# Antibody substitutions against a DRTGG domain-containing protein

The target is a DRTGG domain-containing protein from Eubacteriales: MTNLELEGLGFVPAGPVPEHEVTGGFCCDLLSWAMSRCTEGKVWFTVMGNINTVAVASLADAAAVVLCQEATWMPDALERAAQQGVALFTTDLPAYEAALVLARRLGQL

The starting antibody Fv, numbered sequentially along each chain: VH: QVQLLQSGAELVRPGASVTLSCKASGYTSTDFEFHWVKQTPVRGLDWIGAFETYSGGTASNQKVKGRAILTADKSSSTAYMELRSLTSEDSAVYYCTRWDAFEGFHVWGTGTTVTVSS VL: DVLMTQTPLSLPVSLGGQASISCRSSQSGDEDVSNRVLEWYLQKPGQSPKLLIYKASNRFSGVPDRFSGSGSGTDFTLKISRVETEDLGVYYCFQRAGDPHTFGGGTKLEIK

Predicted complex (target, then binder):
């Protein structure tokens, strides 16, 4: 699947969605750990909606970042994502529940 | 202009605790993962730990795990590091720095000298 | 811990000369990850460290083009052409992939 299908799963786009293949999910709420543990094609579920989240996703070549629990993207994060080609989404779901939605779609359950 | 202003020098006894502060100025509210770095003449620069203000997430070097408590106050844009159970090996200059995923540590505080002596 | 080995520890050079500083990582990980988290810092006497190079080879804003970073994987090099008095200090390599993050031991650049 690609990240273009994430809206169909209930994840709301927060800007342009450059197409990327999805290889799995990733949950992390510490940027310095995500830097070495997020890998190509991951959909990253987090509550950290800042410019450095976008930078980590760009460097790791993540397929998307999904901001969970009604957290909001900061304006400079949205601008950086457009510049770096990082797909951003939001959800009202907690990270675990959002990750299960993706995992079910990927046949990982 | 982005600056990190650190608290003044500390002279403390072995076994005591110290709390160092690092105030950010010139920042927007979007750059709040603070890191701490120790410097001694012998070992040079050593990474101590980090605190992420959005999540409250934290990590620390195993050398100081359990003794270093990293926090921040978002309303004053100030990061804190408390070091407990001090020994002479904790005598050092301690820097705070802002973590940037792309460009690493491009903003540093001025450093705080801690001297542990009986 | 990932060990970052810098050589030499002390580097005397003539003004206008060239300097080369080596940094070797003990971790043989994914090259793309290693390169994107490898940085070089300069600490001038009495100052805080300053970023020179990020992602192994990218100069930070305002850093002169006489500084160049190269290498990949486990072996990285900082080169300085036409050394000036403003370049004196201690150079550190740094990696942000491991837990903990680690600095090299430093290389002191001096005028002979």
């Amino acid at each position: 699947m690609t990240n273009l299908e994430l809206e169909g799963l209930g994840f709301v786009p927060a800007g342009p969605v450059p197409e990327h293949e999805v290889t799995g999910g990733f949950c992390c709420d510490l940027l310095s750990w995500a830097m070495s543990r997020c890998t190509e094609g991951k959909v990253w579920f987090t509550v950290m909606g800042n410019i450095n989240t976008v930078a980590v996703a760009s460097l790791a070549d993540a397929a998307a970042v999904v901001l969970c629990q009604e957290a909001t993207w900061m304006p400079d994060a949205l601008e950086r994502a457009a510049q770096q080609g990082v797909a951003l989404f939001t959800t009202d779901l907690p990270a675990y529940e959002a990750a299960l939605v993706l995992a079910r779609r990927l046949g990982q359950l | 202009q982005v600056q990190l202003l650190q608290s003044g020098a500390e002279l403390v006894r072995p076994g005591a605790s110290v709390t160092l502060s690092c105030k950010a100025s010139g920042y927007t509210s979007t750059d709040f993962e603070f890191h701490w770095v120790k410097q001694t003449p012998v070992r040079g620069l050593d990474w101590i730990g980090a605190f992420e203000t959005y999540s409250g997430g934290t990590a620390s070097n195993q050398k100081v795990k359990g003794r270093a408590i990293l926090t921040a106050d978002k309303s004053s844009s100030t990061a804190y590091m408390e070091l407990r159970s001090l020994t002479s090996e904790d005598s050092a200059v301690y820097y705070c720095t802002r973590w940037d995923a792309f460009e690493g540590f491009h903003v540093w505080g001025t450093g705080t000298t801690v001297t542990v002596s009986s | 811990d990932v060990l970052m080995t810098q050589t030499p520890l002390s580097l005397p050079v003539s003004l206008g000369g060239q300097a080369s500083i080596s940094c070797r990582s003990s971790q043989s990980g994914d090259e793309d990850v290693s390169n994107r988290v490898l940085e070089w810092y300069l600490q001038k006497p009495g100052q805080s460290p300053k970023l020179l190079i990020y992602k192994a080879s990218n100069r930070f804003s305002g850093v002169p083009d006489r500084f160049s970073g190269s290498g990949s994987g486990t072996d990285f090099t900082l080169k300085i052409s036409r050394v000036e008095t403003e370049d004196l200090g201690v150079y550190y390599c740094f990696q942000r992939a491991g837990d903990p993050h680690t600095f090299g031991g430093g290389t002191k650049l001096e005028i002979k």

Every structure and binding outcome here is computed, and none is measured.

## Light R96G

How is light R96G predicted to affect complex formation? It favours the complex and becomes the current lead. Arg96 in CDR-L3 only grazes target Met35, whereas Gly96 makes a backbone hydrogen bond to target Ser36. Removing a long, little-used side chain may let the loop settle against this helix.

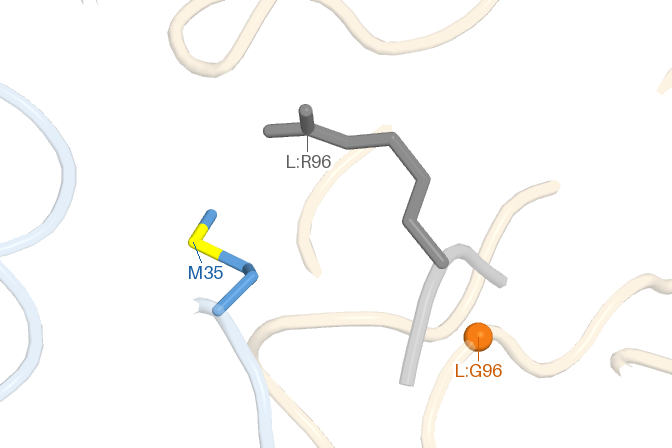
Light R96G beside target Met35, with the old side chain gray, the new residue orange and the target blue. Only one of the repeated predictions is pictured each time, with dashes for its possible hydrogen bonds; the text follows the consensus of the predictions, so the two can differ.

## Heavy Y54G

Is heavy Y54G predicted to bind more strongly? Yes, and it is carried forward. Tyr54 in CDR-H2 rests against target Val47 and Met48, while glycine makes no lasting contact. Heavy Glu52, Ala101 and Phe102 gain contacts with target Leu31, Ala55 and Leu59, respectively, though the light Gly96 hydrogen bond goes. The rigid ring may have hindered the fit elsewhere.

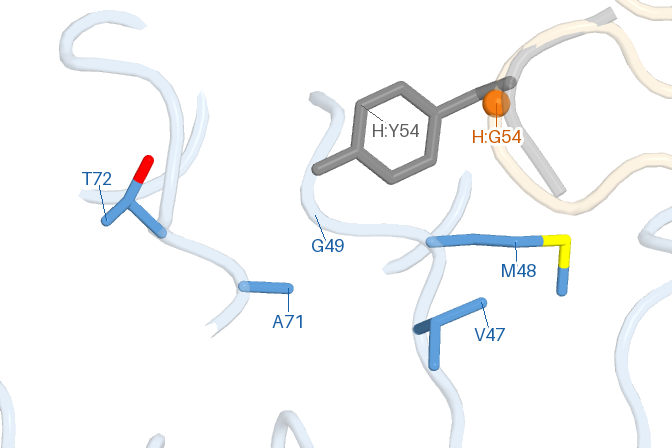
Heavy Y54G near target Val47, Met48 and Gly49.

## Heavy G57S and light G96S

Does heavy G57S with light G96S raise, lower or preserve predicted affinity? It preserves it, and the lead stands. Ser57 in CDR-H2 turns a faint contact with target Asp29 into packing and a hydrogen bond to its backbone. Light Ser96, like glycine, only brushes target Ser32 and Ser36. The added bond brings no evident net benefit.

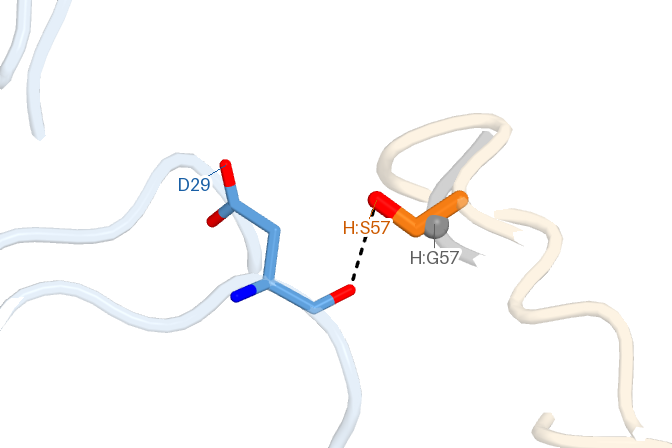
Heavy G57S beside target Asp29.

## Heavy S55Y

What is heavy S55Y expected to do to complex formation? It strongly disfavours it and is dropped. Ser55 in CDR-H2 hydrogen-bonds to the backbone of target Asp29 and nestles against that residue and Met48. Tyrosine trades all this for contact with target Val47. A short hydroxyl side chain probably fits against this loop where a large ring cannot.

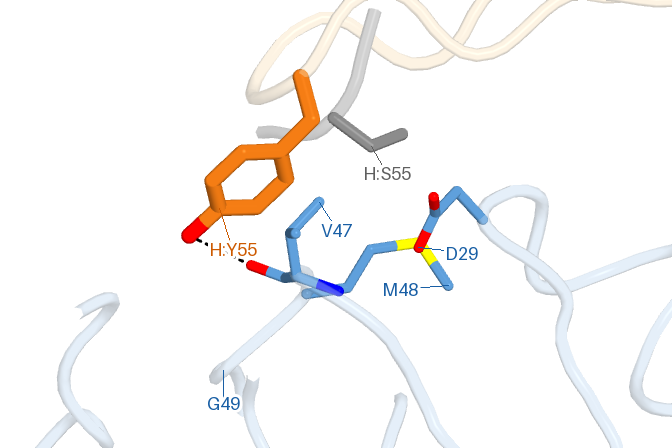
Heavy S55Y among target Asp29, Val47 and Met48.

## Heavy E52Y and light R36V

Is the variant with heavy E52Y and light R36V predicted to bind more strongly? No, it appears much weaker and is set aside. Tyr52 in CDR-H2 keeps glutamate's contacts with target Leu31 and Met48 and adds a hydrogen bond to target Asn50. In CDR-L1, Arg36 bonds to the backbone of target Met35 and Leu59 and also touches Ala60, while valine retains only packing against Met35. Losing arginine's reach is a plausible cost, but either substitution could be responsible.

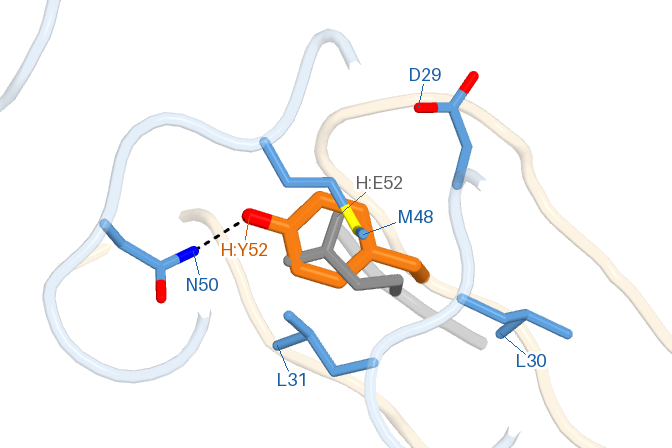
Heavy E52Y near target Leu31, Met48 and Asn50.

## Heavy S55I and light V37A

Where does heavy S55I with light V37A leave predicted affinity? Far lower, so the lead is kept. Isoleucine cannot make heavy Ser55's side-chain hydrogen bond, and alanine shortens a CDR-L1 valine that only skims target Met35. The model cannot place this variant reliably, so its contacts offer no explanation.

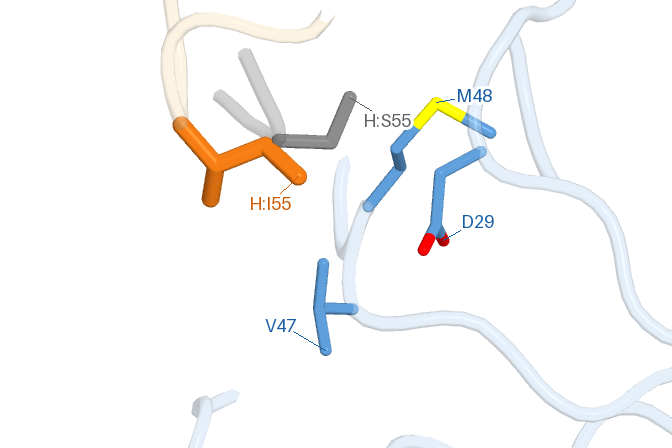
Heavy S55I near target Asp29, Val47 and Met48.

## Heavy H106D

How should heavy H106D affect complex formation? It is predicted to make little difference and is not adopted. Neither histidine nor aspartate at this CDR-H3 position holds a contact with the target, which probably explains why the added charge is tolerated.

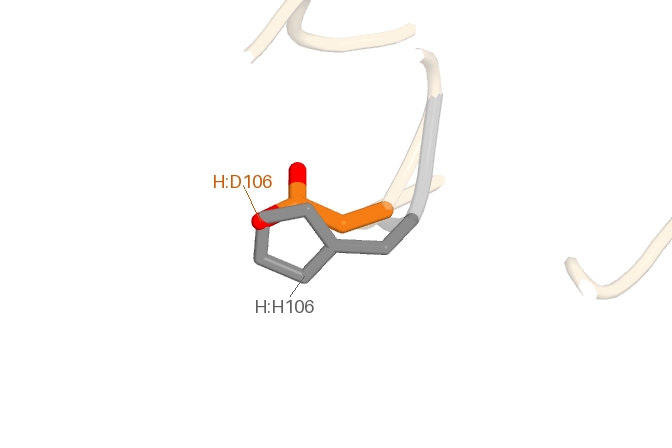
Heavy H106D, with no target residue close enough to draw.

## Heavy S55V and light R36K

Are heavy S55V and light R36K together predicted to strengthen binding? No, they appear to weaken it greatly and are discarded. Heavy Val55 touches target Asp29 and Val47 but lacks serine's hydrogen bond. Light Lys36 still bonds to the backbone of target Leu59 but loses Met35 and Ala60. Lysine preserves the charge without arginine's broad hydrogen-bonding group, though the two losses cannot be separated.

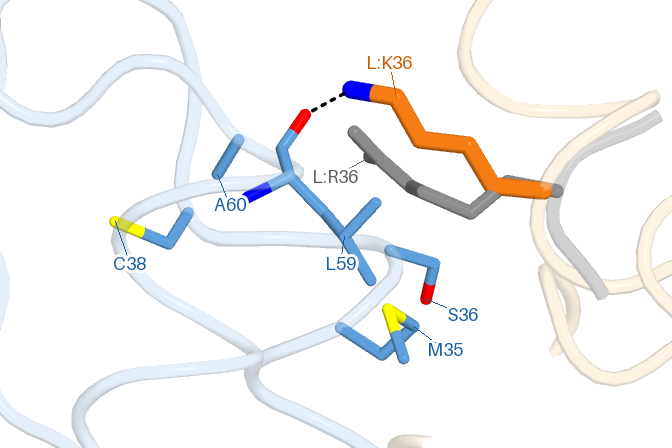
Light R36K beside target Met35, Leu59 and Ala60.

## Heavy A50P

Is heavy A50P predicted to enhance affinity, reduce it or be neutral? It is roughly neutral, and alanine stays. Both residues, at the base of CDR-H2, lie against target Leu30, so either compact nonpolar side chain seems adequate.

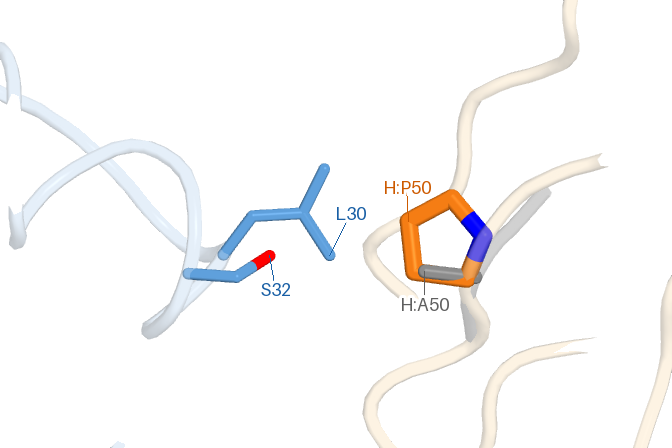
Heavy A50P near target Leu30 and Ser32.

## Light A97N

What does light A97N do to predicted complex formation? Very little, so the lead is unchanged. Ala97 in CDR-L3 makes a backbone hydrogen bond to target Ser36, which asparagine only grazes. Neighbouring light Gly96 takes up a backbone bond to the same serine, perhaps compensating.

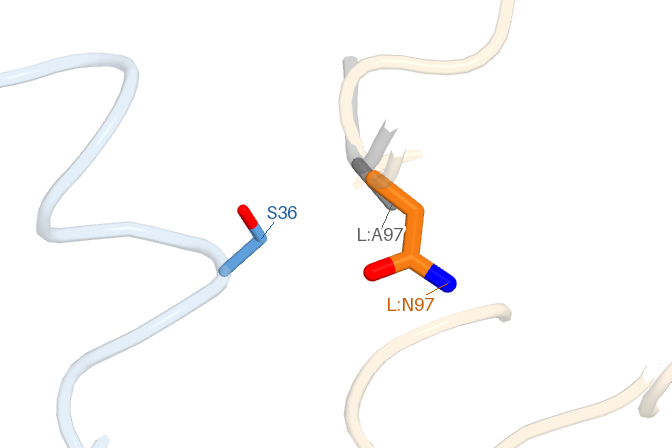
Light A97N beside target Ser36.

## Heavy G54K and light S34A

Is the variant with heavy G54K and light S34A predicted to bind more strongly? Yes, and it becomes the current lead. Heavy Lys54 restores packing against target Val47 and Met48, while light position 34 in CDR-L1 has no lasting contact as serine or alanine. Lysine's flexible hydrocarbon stem may cover these nonpolar residues more comfortably than tyrosine's ring, but its contribution is not isolated.

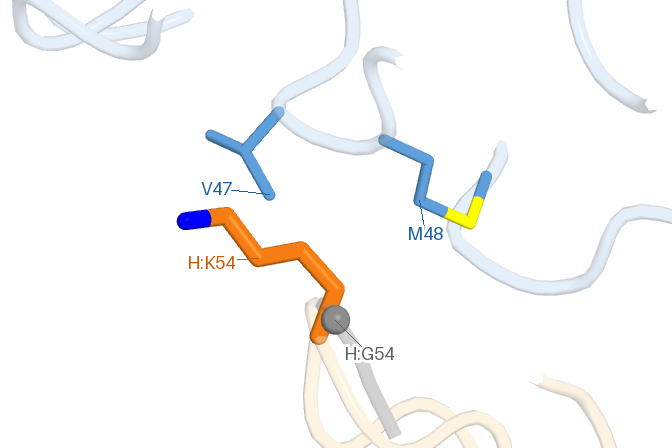
Heavy G54K beside target Val47 and Met48.

## Heavy E52L

Which way does heavy E52L move predicted affinity? Sharply down, so glutamate stays. Glu52 lies against target Met48, whereas leucine shifts to target Asp29 and Leu30. Heavy Ser55 then loses its packing and its hydrogen bond to the Asp29 backbone. Glutamate may therefore help keep CDR-H2 in position.

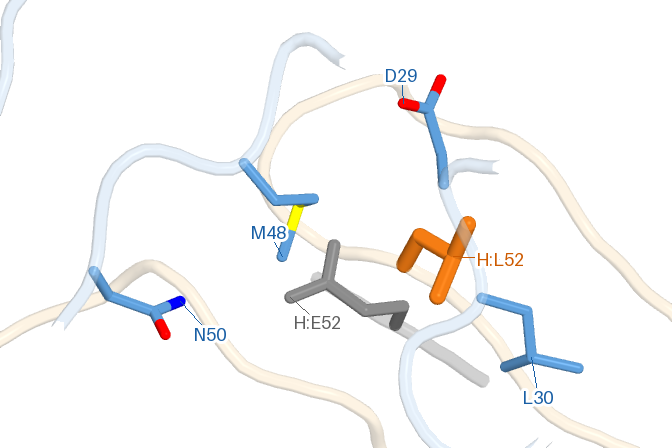
Heavy E52L among target Asp29, Leu30 and Met48.

## Light D99N and light H101F

How are light D99N and H101F expected to affect complex formation? They leave it about the same and are not kept. Both CDR-L3 positions go from glancing contacts to packing against target Trp33, with Phe101 also covering target Ser32. Light Ala97 loses its backbone bond to target Ser36, which may offset the closer packing.

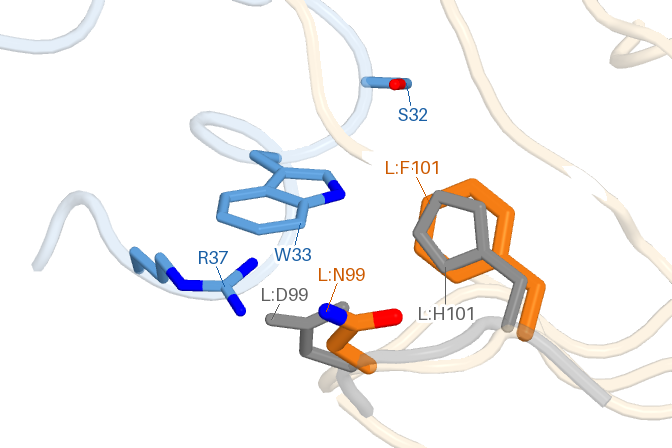
Light H101F and D99N near target Ser32, Trp33 and Arg37.

## Heavy H35T and heavy F102P

Are heavy H35T and F102P together predicted to strengthen binding? Yes, and both join the lead. Thr35 in CDR-H1 gives up histidine's hydrogen bond to target Ser32. In CDR-H3, Phe102 packs against target Ala55 and Leu59, while proline only brushes Met35 and Leu59. However, heavy Asp100 gains a hydrogen bond to target Asn52, and heavy framework Trp47 meets target Trp33. Smaller residues and a stiffer loop may seat these neighbours better, though neither substitution can be credited alone.

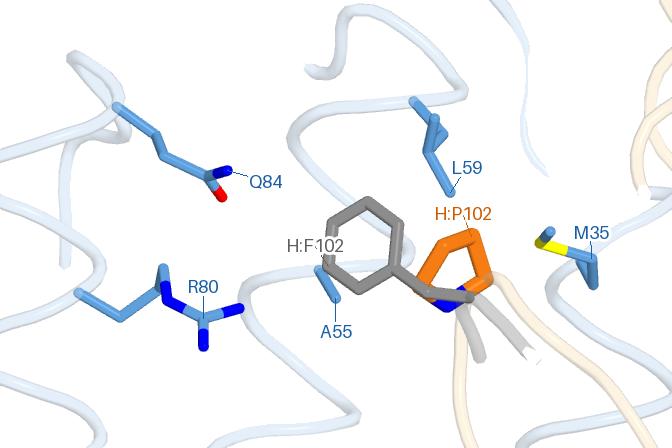
Heavy F102P near target Met35, Ala55 and Leu59.

## Heavy A59V

Does heavy A59V raise, lower or preserve predicted affinity? It preserves it, and alanine is retained. Valine in CDR-H2 keeps alanine's contact with target Trp33 and adds target Leu30, but heavy Ser55 loses its contact with target Met48. The extra bulk seems tolerated without helping.

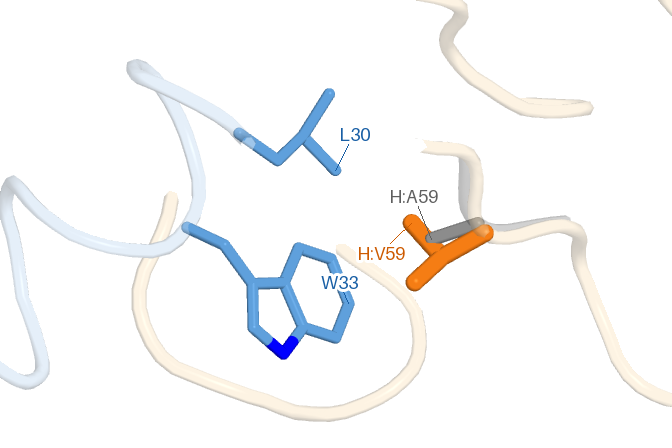
Heavy A59V beside target Leu30 and Trp33.

## The resulting design

Which design comes out best? It combines heavy H35T, Y54K and F102P with light S34A and R96G. It is predicted to bind far better than the start, with a confidently modelled interface.

Its sequences are: VH: QVQLLQSGAELVRPGASVTLSCKASGYTSTDFEFTWVKQTPVRGLDWIGAFETKSGGTASNQKVKGRAILTADKSSSTAYMELRSLTSEDSAVYYCTRWDAPEGFHVWGTGTTVTVSS VL: DVLMTQTPLSLPVSLGGQASISCRSSQSGDEDVANRVLEWYLQKPGQSPKLLIYKASNRFSGVPDRFSGSGSGTDFTLKISRVETEDLGVYYCFQGAGDPHTFGGGTKLEIK

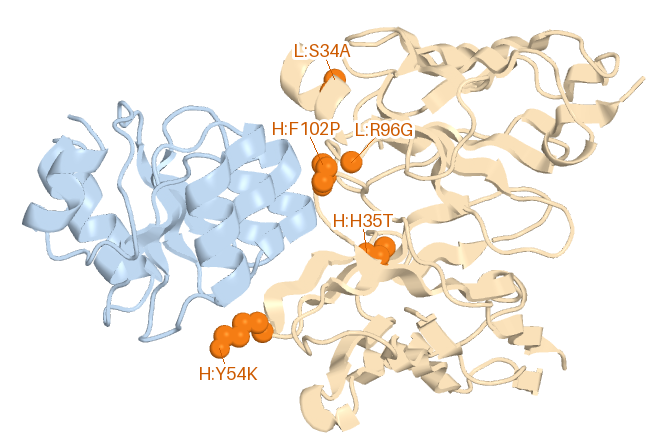
The final complex, with the target pale blue, the antibody pale orange and side chains that differ from the start as orange spheres.

## What does this target want from a binder?

The predictions favour hydrogen bonds to the target's backbone, flanked by nonpolar packing. Heavy Ser55 bonds to target Asp29, heavy Glu33 to target Leu31 and Ser32, and light Arg36 to target Met35, Cys38 and Leu59. Heavy Trp99 covers target Leu31, Ser32, Met35 and Val56, while heavy Asp100 and Ala101 bond to target Asn52. Of these antibody residues, only Ser55 and Arg36 are varied, so the others' importance is inferred from contacts.

The predictions favour keeping a small hydroxyl side chain at heavy 55, glutamate at heavy 52 and probably arginine at light 36, which is never changed alone. They favour a small residue over arginine at light 96, glycine or lysine over tyrosine at heavy 54, and heavy Thr35 with Pro102 as a pair. They disfavour aromatic or branched nonpolar side chains at heavy 52 and 55, and show no clear reward for simply adding packing around target Leu30 and Trp33.